# Reshaping a minibinder for a Bosea DUF6968 protein

The binder covers a surface of a DUF6968 domain-containing protein from Bosea that spans strands, helices and nearby loops. Charged groups sit there among exposed backbone and nonpolar side chains. Every structure and effect described here is a prediction, with no binding measurements behind it.

Target sequence: MIIIQRSLTYKVAAASVEIPITVHLPQHGKHDWSCAYDIAWPDGTRHGFGYGIDSTQALLLALHAIGTDIYTSDYHQSGQLYWERPGQGYGFPVPRTIRDLLIGEDARLFG

Starting binder, a minibinder of 76 residues: MSEEDRRNIEIVAGRLKKKFPEADELEEFEKHKEEIKKIAAEDLGREITEKDMYLIRFGFESGQGVEILKRIKEER

All replacements are in the binder. Each mutant is made from the best design so far and compared with it.

## Mutant 1: E34D, E50Q, E67I

Q: Is the predicted effect of E34D, E50Q and E67I on affinity enhancing, neutral or detrimental?

A: Strongly enhancing, and all three are carried forward. In the binder's fourth helix, E67 lies against target Y51 but close to the like charge of target D32. Isoleucine keeps the ring contact and removes that charge, a plausible source of the gain. Binder positions 34 and 50 have no lasting target contact before or after, though their share cannot be separated.

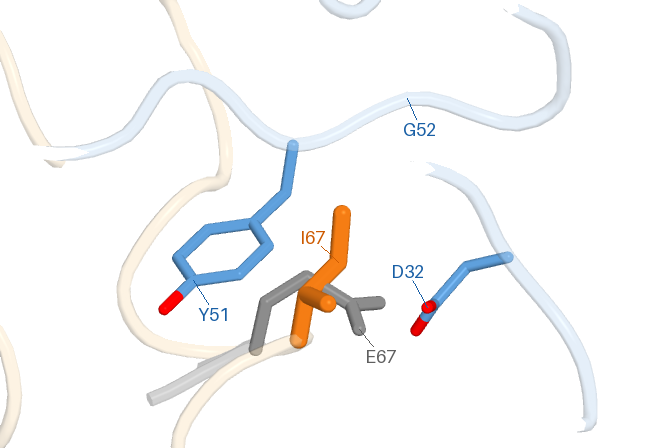
Position 67 in E67I beside target D32, Y51 and G52, with the old side chain gray, the new one orange and target residues blue. These views use one predicted model apiece and draw its polar contacts as dashes; only those that persist from model to model count as bonds in the text.

## Mutant 2: R6Y

Q: True or false: R6Y is expected to favor binding.

A: False; it strongly disfavors predicted binding and is dropped. In the first helix, binder R6 forms a salt bridge with target D69 while sitting near the positive target R46. Tyrosine gives up both the bridge and the repulsion, and rests against R46. Binder Y54 also shifts its packing from target D100 to T72. These mixed changes do not explain so large a decline.

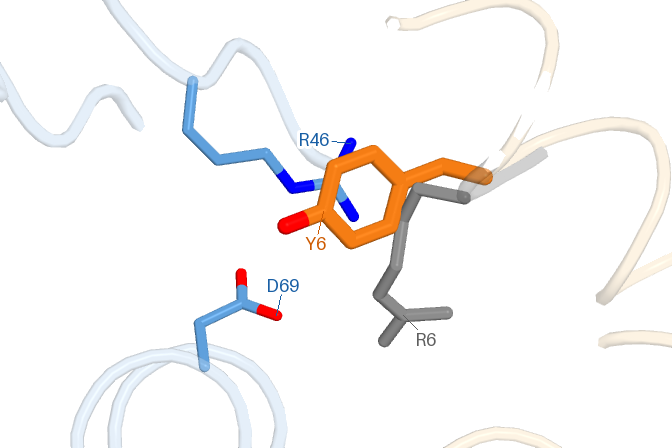
R6Y with target R46 and D69.

## Mutant 3: E3A, E10R

Q: True or false: E3A with E10R costs the binder some predicted binding.

A: True, a great deal, so neither is kept. Binder E3 forms a salt bridge with target R46 and a hydrogen bond to the H47 backbone, while binder E10 only grazes R46. Alanine can make neither bond, and arginine brings positive charge toward R46. The mutant cannot be placed reliably on the target, so these explanations are inferences.

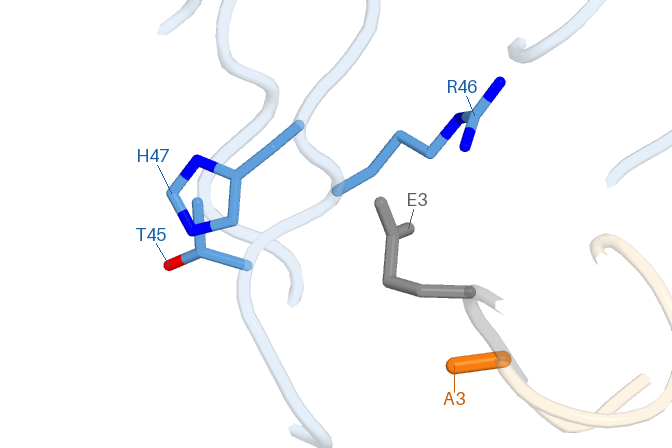
E3A with target T45, R46 and H47.

## Mutant 4: E3R, R6E, E61M

Q: What is the modelled binding consequence of E3R, R6E and E61M?

A: Decline, and a large one; the set is discarded. The charge reversals remove the natural partners of target R46 and D69. In the third helix, binder E61 hydrogen-bonds to the backbone of target R96 and T97, a role methionine fills poorly. With no dependable model of the complex, any of the three could be responsible.

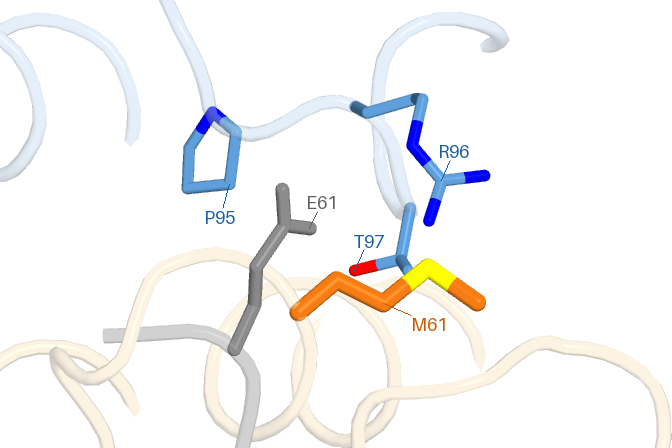
E61M, with the mutant overlaid on the earlier design's pose, beside target P95, R96 and T97.

## Mutant 5: E3I, E25S, L26I

Q: Could you say whether E3I, E25S and L26I are likely to hurt the predicted interaction?

A: Yes, badly, and none is retained. Binder E3 and the loop residue E25 pair with target R46 and R96, respectively, while binder L26 touches target T97. The mutant's placement is uncertain, but removing the acids that complement those arginines is a likely cause.

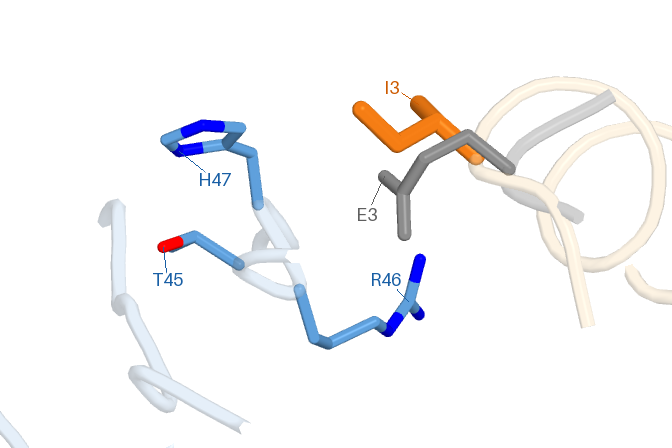
E3I with target T45, R46 and H47.

## Mutant 6: L26I, E61D, R71I

Q: How would you classify the computed effect of L26I, E61D and R71I on affinity?

A: Strongly detrimental, so the best design so far stands. Aspartate keeps the charge of binder E61 but may be too short to reach the target backbone at R96 and T97. Isoleucine cannot reproduce the salt bridge from binder R71 to target D32, and L26I reshapes a contact with target T97. No trustworthy binding arrangement emerges to distinguish these possibilities.

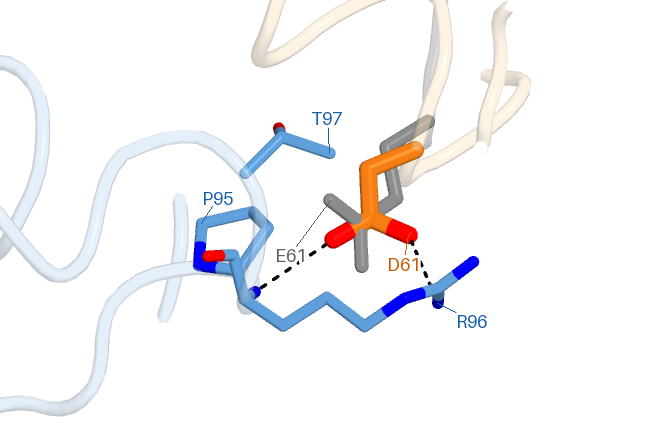
E61D with target P95, R96 and T97.

## Mutant 7: R15K, F60L

Q: True or false: R15K with F60L should favor binding in the model.

A: True, and both are carried forward. Neither position holds a steady target contact, before or after. Elsewhere, binder S62 meets target L61, binder Q64 gains a hydrogen bond to the target F49 backbone, and binder I67 touches target D32. Some packing against target T72 and T97 disappears. The pair may act indirectly, by adjusting how the helices sit.

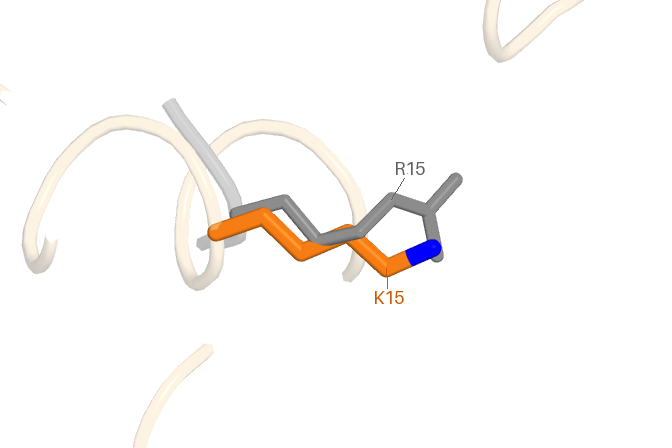
R15K, with no target residue near enough to be drawn.

## Mutant 8: I67P

Q: True or false: I67P is predicted to sacrifice some binding.

A: False; predicted binding is about the same, and isoleucine stays. Binder I67 touches target D32, Y51 and G52, whereas proline touches only Y51. Binder Q64 loses its bond to target F49, but binder E10 gains a salt bridge with target R46, perhaps compensating. Both isoleucine and proline spare D32 a neighboring negative charge.

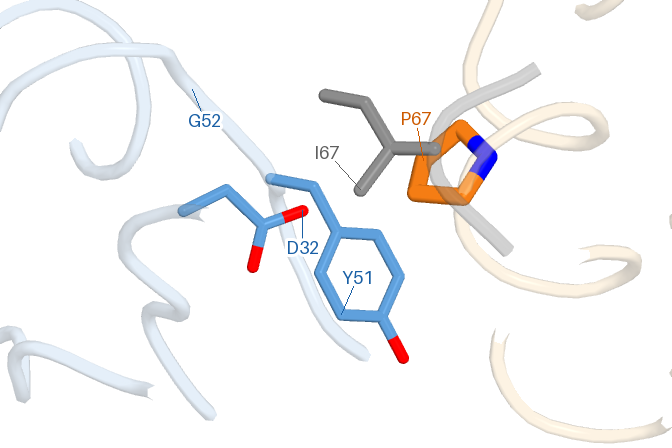
I67P with target D32, Y51 and G52.

## Mutant 9: E25T, K51T, E61S

Q: What verdict describes the predicted binding consequence of E25T, K51T and E61S?

A: Decline, so the set is dropped. Binder T25 touches target R96 without the former salt bridge, although binder D24 now supplies one. Binder position 51 nearly loses touch with target T72. Binder S61 still hydrogen-bonds to target T97 but no longer to the R96 and T97 backbone, suggesting that glutamate's reach matters.

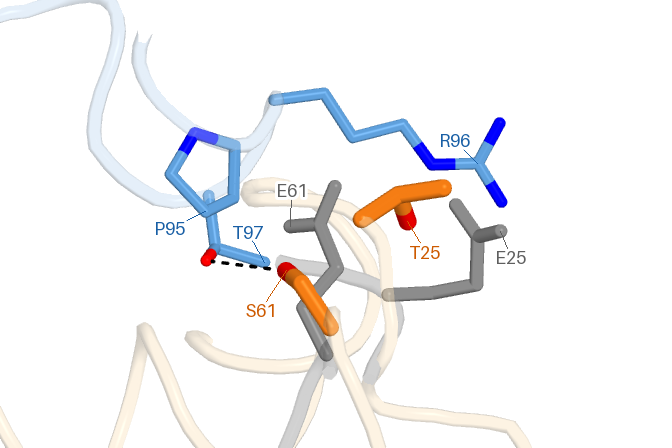
E61S and E25T with target P95, R96 and T97.

## Mutant 10: S62V, R71Q, E74L

Q: Would you expect S62V, R71Q and E74L to hurt the modelled interaction?

A: Yes, severely, and all are discarded. Binder V62 keeps serine's contact with target L61 and adds P95. However, binder Q71 loses both the salt bridge to target D32 and the packing against Y51, probably the larger effect. E74L removes only faint contact with target K30 and H31.

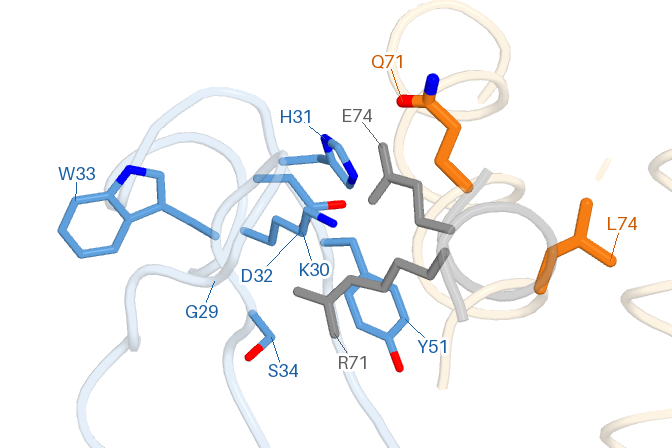
R71Q and E74L with target G29, K30, H31, D32, W33, S34 and Y51.

## Mutant 11: S62V, Q64F, R71T

Q: Are S62V, Q64F and R71T together enhancing, neutral or detrimental for predicted affinity?

A: Strongly detrimental, and none is kept. Binder V62 again reaches target P95. Binder Q64 hydrogen-bonds to the backbone of target F49 and Y51, which phenylalanine's ring cannot do. Neither F64 nor T71 holds a target contact, and binder I67 also disengages. The fourth helix appears to lose much of its hold around target D32 and Y51.

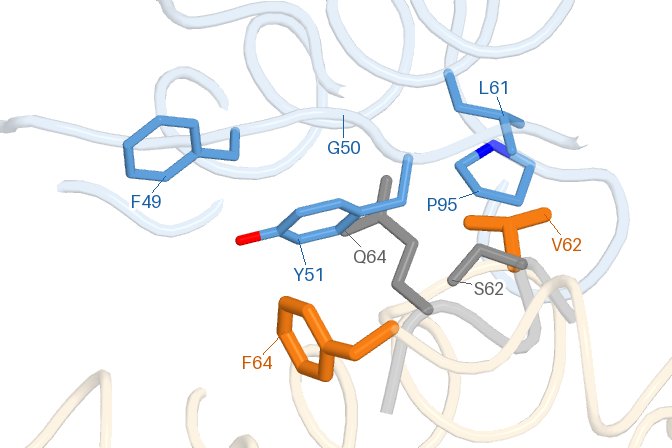
Q64F and S62V with target F49, G50, Y51, L61 and P95.

## Mutant 12: K51R, K70Q

Q: True or false: K51R with K70Q is predicted to favor binding.

A: False; predicted binding is essentially unaffected, and both lysines stay. Binder R51 preserves the contact with target T72 and adds a hydrogen bond to its backbone. Binder position 70 has no persistent contact in either form. An extra hydrogen bond need not bring a net gain, perhaps because it replaces one with water.

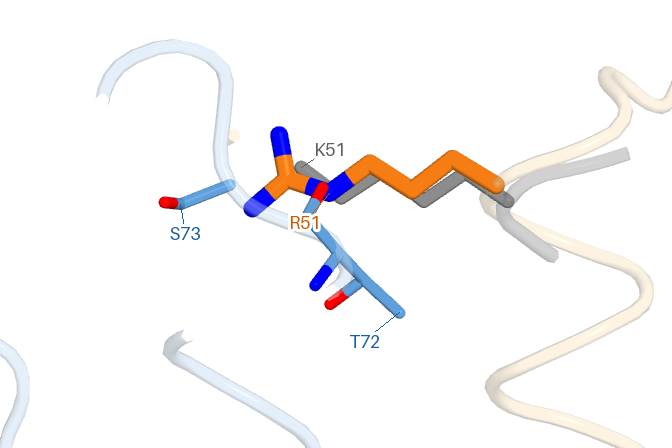
K51R with target T72 and S73.

## Mutant 13: Y54N

Q: True or false: Y54N costs binding in the prediction.

A: True, so tyrosine stays. In the third helix, binder Y54 lies against target I98, D100 and L101 and hydrogen-bonds to D100. The smaller asparagine retains only the I98 contact, and binder R57 also loses its salt bridge with D100. This single replacement suggests that the site favors a large ring with a polar tip.

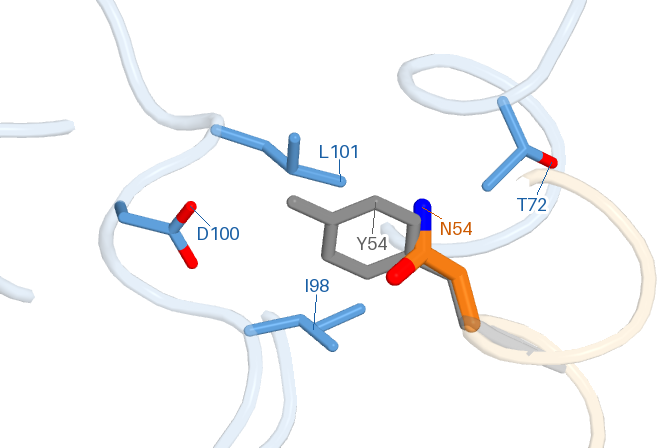
Y54N with target T72, I98, D100 and L101.

## Mutant 14: L55A, R71Y

Q: What do L55A and R71Y do to computed binding?

A: Decline, a steep one, and both are dropped. Binder L55 only brushes target T68, D69 and T72. Tyrosine at binder position 71 lacks the positive charge that pairs with target D32, making it the likelier cause, though the mutant's position on the target is unresolved.

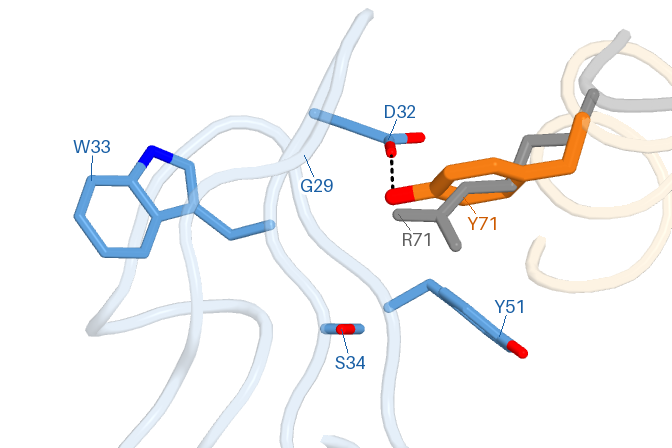
R71Y with target G29, D32, W33, S34 and Y51.

## Mutant 15: R6H, L55P, R71Y

Q: Could you tell me whether R6H, L55P and R71Y are likely to harm predicted binding?

A: Yes, greatly, so the best design so far is unchanged. The arginines that bridge to target D69 and D32 are both removed, and proline may distort the binder's third helix. The modelled complex is too uncertain to show which matters most.

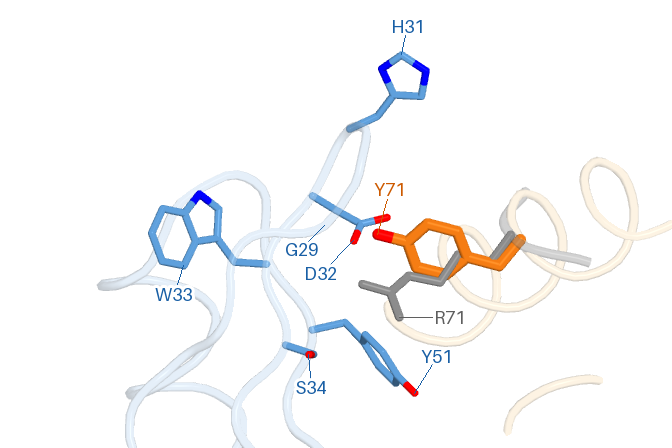
R71Y, with the mutant overlaid on the earlier design's pose, beside target G29, H31, D32, W33, S34 and Y51.

## Mutant 16: L26F, R57D

Q: Is L26F with R57D enhancing, neutral or detrimental for modelled affinity?

A: Strongly detrimental, and neither is retained. Binder R57 bonds to the target T97 backbone, touches I98 and forms a salt bridge with D100. Aspartate contacts only T97, and binder Y54 also lets go of D100. Reversing the charge near that acid probably matters more than L26F, which loses only a faint touch on target T97.

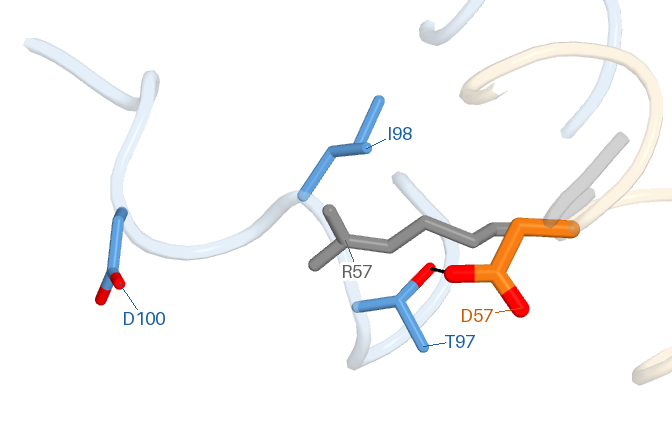
R57D with target T97, I98 and D100.

## Mutant 17: R6Y

Q: True or false: R6Y, in the design now carrying R15K and F60L, is expected to favor binding.

A: True, and it is kept. As in mutant 2, tyrosine rests against target R46, removing both the nearby like charge and the bridge to target D69. Binder Y54 again shifts its packing from target D100 to T72. Such similar contacts do not explain the opposite outcomes. The effect may depend on R15K and F60L, or reflect variability in the prediction.

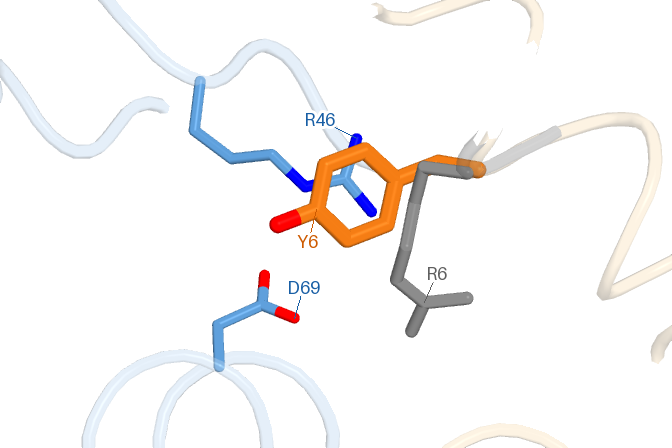
R6Y with target R46 and D69.

## The best design

Mutant 17 is the best overall, carrying R6Y, R15K, E34D, E50Q, F60L and E67I. Its interface is modelled with confidence, and its predicted binding is far better than the starting design's.

Final sequence: MSEEDYRNIEIVAGKLKKKFPEADELEEFEKHKDEIKKIAAEDLGREITQKDMYLIRFGLESGQGVIILKRIKEER

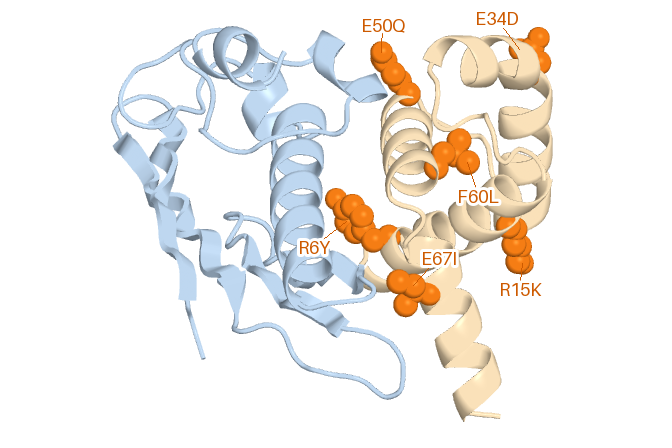
The whole final complex, with the target pale blue, the binder pale orange and side chains that differ from the start as orange spheres.

## What this target wants from a binder

On the target's strands and the adjoining loop, the predictions favor glutamate at binder position 3 for R46 and H47, glutamine at 64 for the F49 and Y51 backbone, and arginine at 71 for D32 and Y51. Binder position 67 does well with an uncharged, nonpolar side chain, and I68 adds packing against target Y51.

On the target's helices, they favor tyrosine at binder position 54 and arginine at 57 around I98 and D100, with glutamate at 61 reaching the R96 and T97 backbone. Binder E25 complements target R96, and binder F58, never varied, covers target H64, A65 and P95. Tyrosine at binder position 6 helps only in the later background.

The predictions argue against placing acids near target D32 or D100, shrinking binder Y54, or giving up the polar contacts of binder E3, E61, Q64 and R71. Those last four are only ever replaced alongside other residues, so their individual importance remains an inference.